Target, a bacterial HD domain-containing protein (possibly just one domain of it): MNTEALIEKYFPDLAGRAIVLEHSRLVAAKALRIAATLGNGVDLKFIREAAMLHDIGICRTAAPGIGCHGSDHYLCHGIHGRAILEAEGLPRHALVCERHIGVGLTAEDIRDGELPLPHRTMAPTCIEEEIISFADLFYSKTPETLSVEKSAAVVRAGLARFGSGKTAIFDRWLGLFGNPSPGAP

Starting design, a 64-residue minibinder: MKKPTFLYQHLSGGVIPGFPEQYKKTMGPDKDPSKVTQKDALEFFSKLGAKNPIATLNDKLLDF

Folding the sequences together gives this model.
């Protein structure tokens, strides 16, 4: 389907649209570079589409610094993206939205922080979802560094503050997927 | 030992310099920063003068 047209439908503010399109394209490109190293058995069309759409729910959040004028907590962008894509008839892509944040938000993370999210674990469940979440870790939506890919060391250091469970997941993904450069086929 | 919340782990990890001390100064000396919830964080930013506490908190989360 036309993923960029779908993003444009939900992002009427051109500044927010540009930020989400650029971030999503960078994540999709990295996810596809990783998938290309894994051979047969990964769904490349789904990876490209789901990576492009993974942040669509940001339009519902209060993030005026990136041109998003919704009302909700930023971490809700996953469940909002799920709701949007289910309504668009894309239930498989919708689950990527809910599951993509960090290496996953556990039910414990949500409960203990009283985050405004359903009390369920929201983490990748298959190789395609893991590839997308892994690629997403390398890019920030912060405007100043929007197009700057983090090093694996920087990503890992950011996860370490949440504990060894999070870094163990990242280390497993890094071993499975590598970190192919943007110029690699 | 009680586990710190997701928000404590994030905010104290260099996102807000000196977060535990600033939190106690703002919220009161009996307030445990390791137990900060989403509601507590909004109150913290409001007491610091944030015009839109939810947008202020969200600005700290853009890496996610």
């Amino acid at each position: 389907m036309n993923t960029e047209a779908l993003i444009e439908k939900y992002f009427p503010d051109l500044a927010g649209r540009a930020i989400v399109l650029e971030h999503s394209r960078l994540v999709a490109a990295k996810a596809l570079r990783i998938a290309a190293t894994l051979g047969n058995g990964v769904d490349l069309k789904f990876i490209r589409e789901a990576a492009m759409l993974h942040d669509i729910g940001i339009c519902r959040t209060a993030a005026p610094g990136i041109g998003c004028h919704g009302s909700d907590h930023y971490l809700c962008h996953g469940i909002h993206g799920r709701a949007i894509l289910e309504a668009e008839g894309l239930p498989r892509h919708a689950l990527v939205c809910e599951r993509h944040i960090g290496v996953g938000l556990t039910a414990e993370d949500i409960r203990d922080g009283e985050l405004p999210l359903p009390h369920r674990t929201m983490a990748p469940t298959c190789i395609e979802e893991e590839i997308i979440s892994f690629a997403d870790l390398f890019y920030s939506k912060t405007p100043e560094t929007l197009s700057v890919e983090k090093s694996a060391a920087v990503v890992r250091a950011g996860l370490a503050r949440f504990g060894s469970g999070k870094t163990a997941i990242f280390d497993r993904w890094l071993g499975l997927f590598g970190n192919p450069s943007p110029g690699a086929p | 030992m009680k586990k710190p919340t997701f928000l404590y782990q994030h905010l104290s990890g260099g996102v807000i310099p000196g977060f535990p001390e600033q939190y106690k100064k703002t919220m009161g000396p009996d307030k445990d920063p390791s137990k900060v919830t989403q509601k507590d964080a909004l109150e913290f930013f409001s007491k610091l003068g944030a015009k839109n506490p939810i947008a202020t908190l969200n600005d700290k989360l853009l890496d996610f």

The site has hydrophobic patches with polar groups around them. The binder's first helix lays Phe6 against target Leu75, Leu105, Leu115 and Phe162, while binder Thr37 and Gln38 meet the target's Gly113 to Pro116 stretch. The fourth helix runs past target His73 and Tyr74, and the tail ends with Phe64 on target Leu75, Ile101 and Phe162. All structures here are computed, and every verdict on binding is a prediction from the modeled interface, with nothing measured.

Round 1. If Tyr23Phe is introduced, the predicted verdict for binding is impairment. The change removes a hydroxyl from the binder's second helix. Neither ring makes steady contact with the target, so the contacts don't explain the loss. The starting design stays.

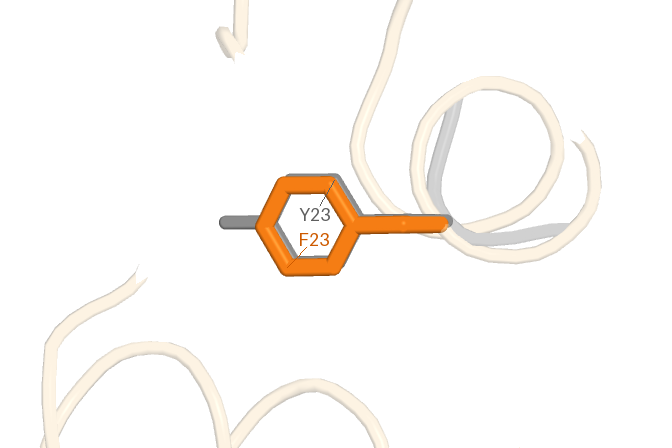
Tyr23Phe, with no target residue near enough to draw; close-ups show the old side chain in gray, the new one in orange and target residues in blue. Each close-up shows one of several predicted models, with close polar atoms joined by dashes; the text follows the consensus of the predictions, so the two can differ.

Round 2. What is modeled here is Gln9Phe/Leu62Tyr/Asp63Glu, and it appears to impair binding severely. Originally, Gln9 rests on target Arg161 and Phe162, and Leu62 on target Ile66 and Tyr74. Asp63 hydrogen bonds to target Ser140 and forms a salt bridge with target Lys150. The variant cannot be placed reliably on the target. All three side chains grow, so crowding is plausible, but I can't single one out. The changes are dropped.

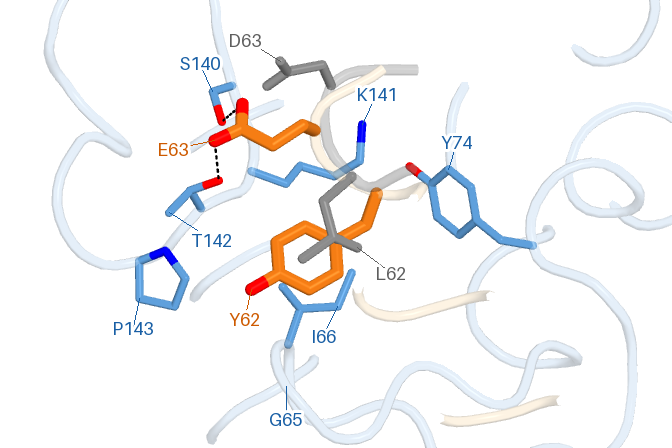
Leu62Tyr and Asp63Glu, with target Ile66, Tyr74 and Ser140 to Pro143.

Round 3. Gln38Asn: predicted binding improves over the best design so far. In the third helix, Gln38 touches target His73 and Pro116 and makes a backbone-to-backbone hydrogen bond with target Gly113. Asn keeps that bond and the Pro116 contact, adds a hydrogen bond to His73, and also meets target Leu115. Being one methylene shorter probably puts the amide at a better distance from the histidine. Asn38 is carried forward.

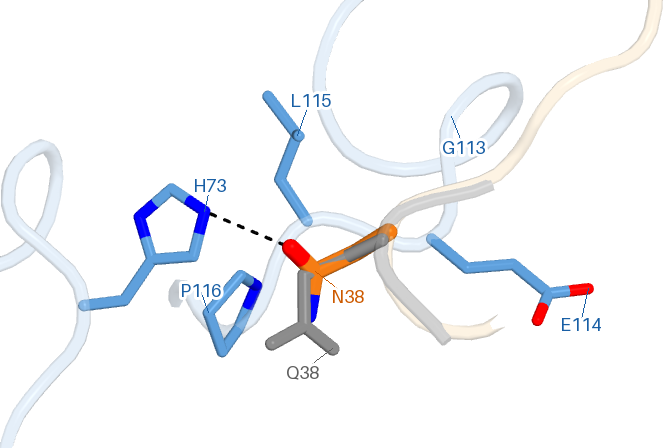
Gln38Asn, with target His73 and Gly113 to Pro116.

Round 4. The computed effect of Gly13Leu on binding, judged against the best design so far, is a large reduction. Gly13 sits in the loop after the first helix, where its backbone hydrogen bonds to target Arg161. With Leu, no dependable binding arrangement emerges. Glycine allows close approach and backbone angles that other residues find costly, and either could matter here. Gly13 stays.

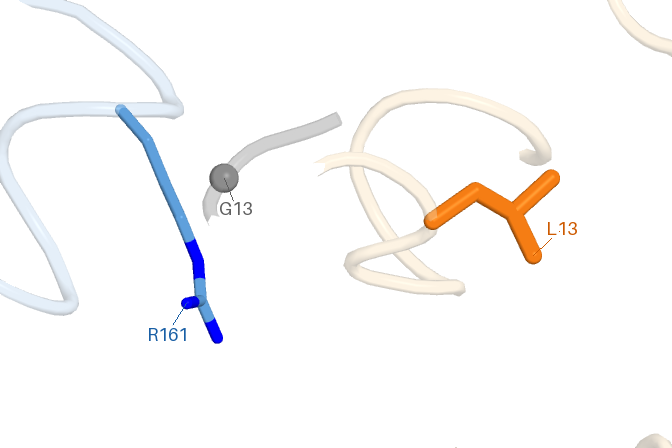
Gly13Leu laid onto the earlier design's pose, with target Arg161.

Round 5. Variant Thr37Ser/Ala55Leu/Asn58Gln is predicted to be strongly affinity-lowering. Beforehand, the loop residue Thr37 lies on target Gly113 and Glu114, and Ala55, in the fourth helix, lies on target Ala62 and Pro64. Nearby, Asn58 hydrogen bonds to the backbone of target Ala62, Asp72 and Tyr74. The variant has no trustworthy docked structure. I suspect the longer Gln, because backbone partners can do little to adjust to it, but that change is not isolated. None is kept.

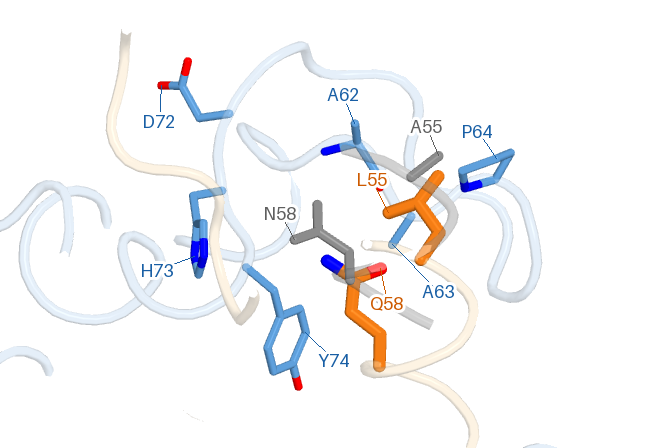
Asn58Gln and Ala55Leu laid onto the earlier design's pose, with target Ala62 to Pro64 and Asp72 to Tyr74.

Round 6. If His10Tyr/Gly13Gln/Val15Lys is introduced, the prediction for binding is severe impairment. Tyr10 keeps the first helix's contact with target Phe162, but the hydrogen bonds that His10 and Gly13 make to target Arg161 both go. Gln13 merely leans on that arginine. In the same loop, Val15 grazes Arg161, whereas Lys15 holds no steady contact. Binder Thr5, Leu7 and Asn38 also lose packing around target Gly113 and Leu115. New hydrogen bonds from the tail to target Thr142 and Tyr74 apparently don't compensate, and the set is rejected.

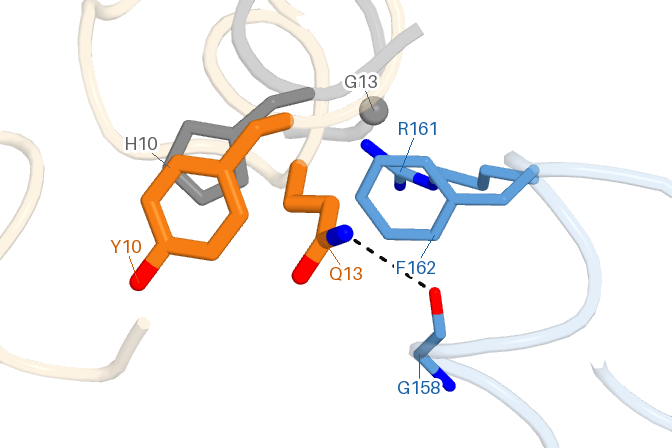
Gly13Gln and His10Tyr, with target Gly158, Arg161 and Phe162.

Round 7. The change modeled is Asn38Arg, which appears to weaken binding sharply. Asn38 fits among target His73, Gly113, Leu115 and Pro116, whereas the Arg variant finds no convincing position on the target. A long, charged side chain is probably too much for a spot that suits a short amide. Asn38 remains.

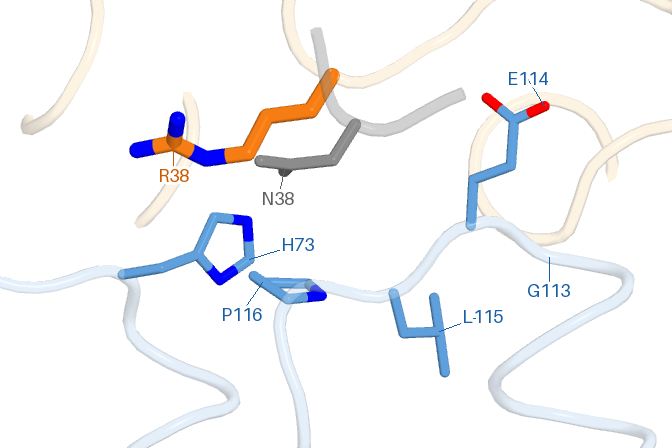
Asn38Arg, with target His73 and Gly113 to Pro116.

Round 8. Phe6Met/Ile54Val/Phe64Trp: predicted binding deteriorates greatly versus the best design so far. Met6 keeps the contacts Phe6 has with target Leu105, Asp109 and Phe162, but trades Leu115 for Lys166. Position 54, in the fourth helix, only brushes the target around His73 with either residue. Trp64 holds target Leu75 and Phe162 but loses Ile101. Despite new contacts from binder Gln9 and Leu62, Leu7 leaves target Leu115 and the Asp63 salt bridge breaks. Reshaping both aromatic anchors together may shift how the binder sits. All three changes are discarded.

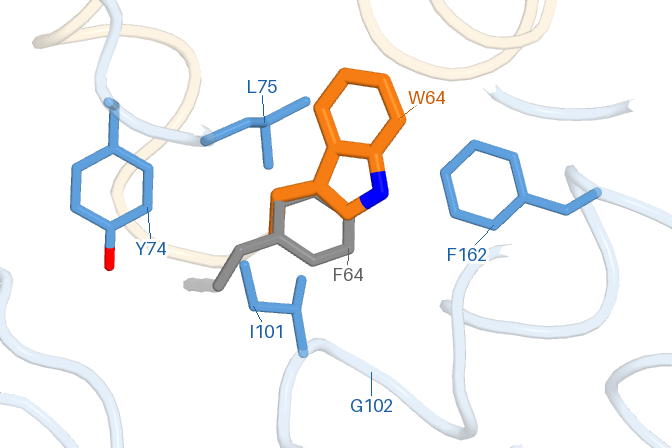
Phe64Trp, with target Tyr74, Leu75, Ile101, Gly102 and Phe162.

Round 9. The modeled effect of Leu7Tyr/Leu61Phe/Phe64Leu on binding is a steep reduction. Tyr7 retains the first helix's contact with target Leu115, reaches Gly113 and hydrogen bonds to target His73. In the tail, Phe61 adds target Leu75 to the Tyr74 contact that Leu61 makes. However, Leu64 only skims the patch Phe64 occupies, and binder Asn38 loses its packing on target Leu115 and Pro116. The new rings may gain their contacts at the expense of other residues. The best design so far is unchanged.

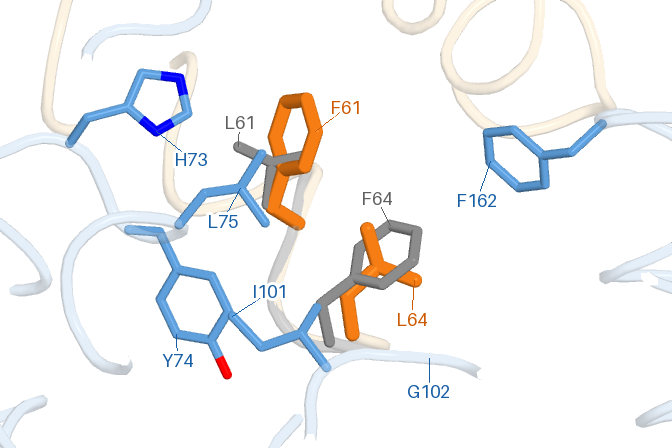
Phe64Leu and Leu61Phe, with target His73 to Leu75, Ile101, Gly102 and Phe162.

Round 10. Variant Val15Ile/Ile16Val/Ala55Glu is computed to be sharply affinity-lowering. Before the changes, loop residue Val15 hardly reaches target Arg161, Ile16 has no steady target contact, and Ala55 lies on target Ala62 and Pro64. Afterward, the complex cannot be modeled with confidence. Those modest contacts don't account for so large a drop, and the set is not kept.

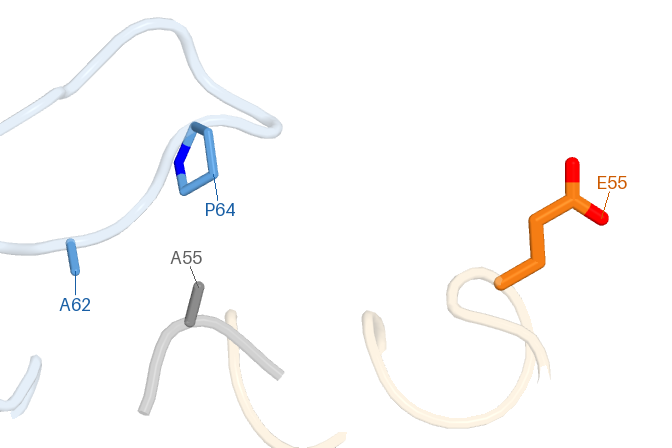
Ala55Glu laid onto the earlier design's pose, with target Ala62 and Pro64.

Round 11. If Phe64Leu is introduced alone, the predicted verdict for binding is essentially no change. Leu keeps target Leu75, gives up Ile101 and Phe162, and gains a hydrogen bond from its backbone to target Tyr74. Binder Leu62 gains a similar bond and Gln9 settles on target Arg161, while Phe6 and Asn38 lose target Leu115. The gains and losses seem to cancel. This suggests that the drop in round 9 involves Leu7Tyr or Leu61Phe, possibly in combination with Leu64. Phe64 is retained.

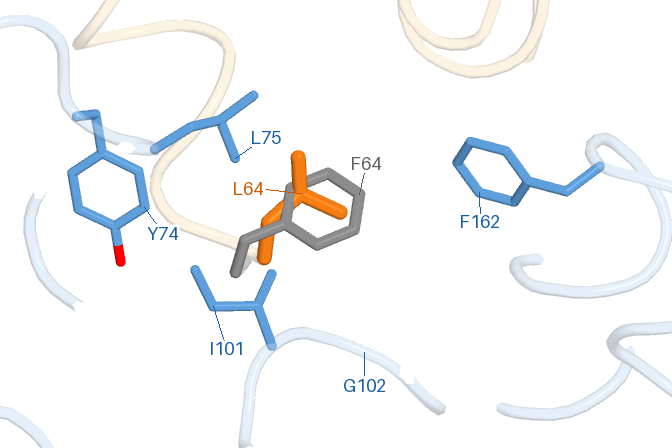
Phe64Leu, with target Tyr74, Leu75, Ile101, Gly102 and Phe162.

Round 12. What is modeled this time is Asn38Val, and it appears to impair binding heavily. Val still touches target His73, Leu115 and Pro116, but both the His73 hydrogen bond and the backbone bond to target Gly113 disappear. Binder Phe6 and Leu7 lose some packing too, though Leu62 picks up target Thr142. Taken with Gln and Arg, this suggests that position 38 needs both short reach and hydrogen-bonding ability. Asn38 stays.

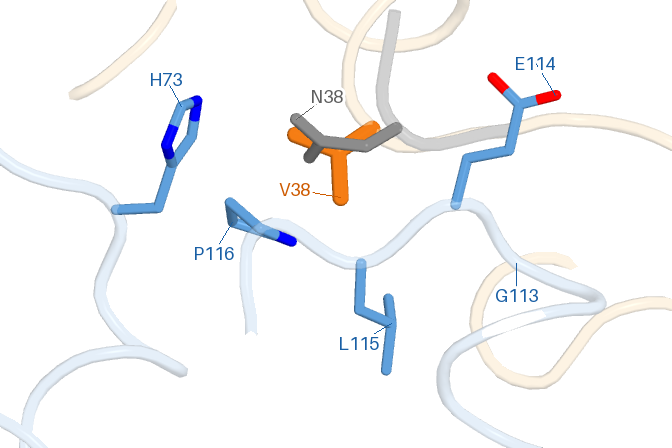
Asn38Val, with target His73 and Gly113 to Pro116.

Round 13. Leu57Phe/Asn58Pro/Leu62Phe: computed binding falls far below that of the best design so far. Leu57 only grazes target His73, but Asn58 supplies the bonds to the target's backbone. Leu62 rests on target Ile66 and Tyr74 and pairs its backbone with that of target Lys141. No reliable complex is found for the variant. Proline cannot replace the Asn amide and may distort the fourth helix, although the two new rings could also contribute. Nothing is carried forward.

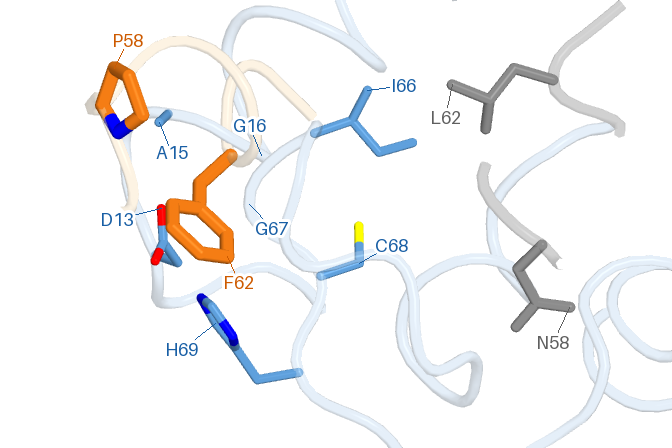
Leu62Phe and Asn58Pro laid onto the earlier design's pose, with target Asp13, Ala15, Gly16 and Ile66 to His69.

Round 14. The predicted effect of Thr37Gln on binding, judged against the best design so far, is about neutral. Gln keeps the contacts with target Gly113 and Glu114 and reaches far enough to hydrogen bond to the backbone of target Asp112. Next door, binder Asn38 loses target Leu115, which may offset the gain. Thr37 is kept.

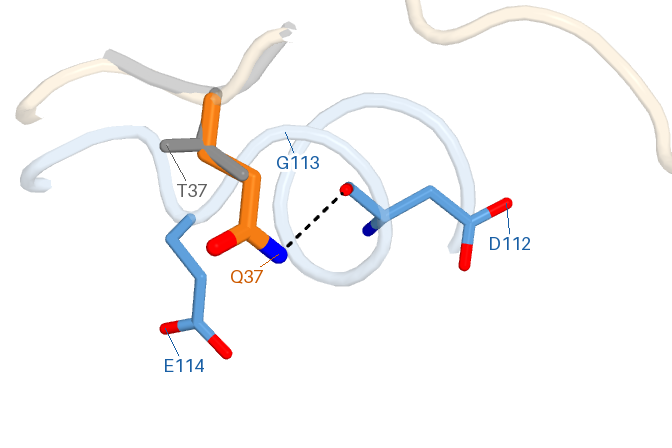
Thr37Gln, with target Asp112, Gly113 and Glu114.

Round 15. Variant Leu62Lys is predicted to be strongly affinity-lowering. Lys still lies on target Ile66 and Tyr74 and adds Thr142, but its backbone now bonds to Tyr74 instead of Lys141. Binder Asp63 loses its salt bridge to target Lys150, and Phe6 loses target Asp109. A positive charge near the target's lysines may push the tail out of position, and Lys is a poorer match for a hydrophobic surface. Leu62 remains.

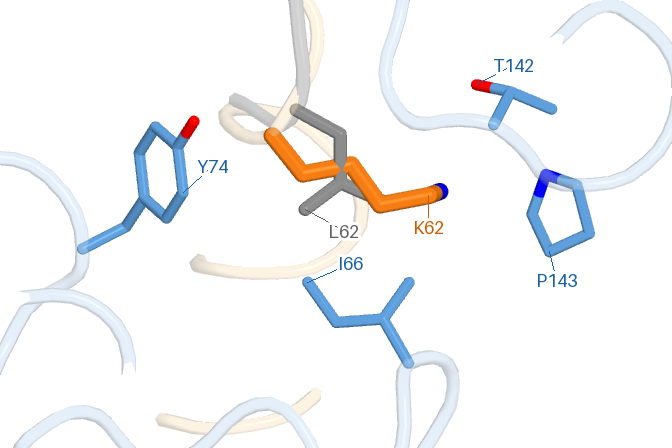
Leu62Lys, with target Ile66, Tyr74, Thr142 and Pro143.

Round 16. If Lys2Glu/Tyr23Phe/Ala55Glu is introduced, the predicted verdict for binding is improvement. Positions 2 and 23 have no steady target contact before or after. Glu55 lies on target Ala62 and Pro64 just as Ala does, and binder Phe6 loses target Leu115. The contacts don't explain the gain. The binder's more negative charge might contribute, but no single change can take the credit. Tyr23Phe fares worse alone in round 1 and Ala55Glu belongs to the losing set of round 10, so context seems to matter. All three are carried forward.

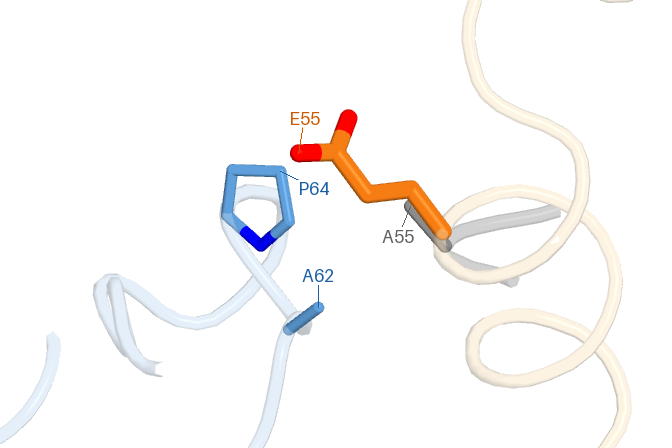
Ala55Glu, with target Ala62 and Pro64.

The best design overall is the starting sequence with Lys2Glu/Tyr23Phe/Gln38Asn/Ala55Glu. It has a confidently modeled interface and is predicted to bind far better than the start.

Final design: MEKPTFLYQHLSGGVIPGFPEQFKKTMGPDKDPSKVTNKDALEFFSKLGAKNPIETLNDKLLDF

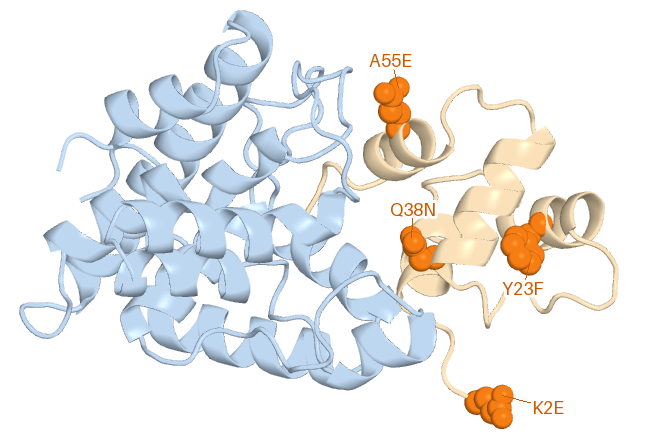
The whole final complex, with the target in pale blue, the binder in pale orange and the side chains that differ from the start as orange spheres.

For this target, the predictions favor hydrophobic anchors held in place by short polar side chains. Binder Phe6 and Phe64 cover the surface around target Leu75 and Phe162, Leu7 meets target Leu115, and Leu61 and Leu62 rest on target Tyr74. The clearest preference is Asn at binder position 38, bonding to target His73 and Gly113. Gly13 is also favored, near target Arg161. Asn58 against the target's backbone and Asp63 at target Ser140 and Lys150 look worth keeping, although they are only ever changed in groups.

There is some predicted latitude in the binder: position 37 accepts Gln, 64 accepts Leu, and 55 can carry Glu in a suitable background. The predictions argue against Arg or Val at 38, Leu at 13 and Lys at 62. They also advise caution about adding several bulky side chains at once, since new local contacts can come with losses elsewhere in the interface.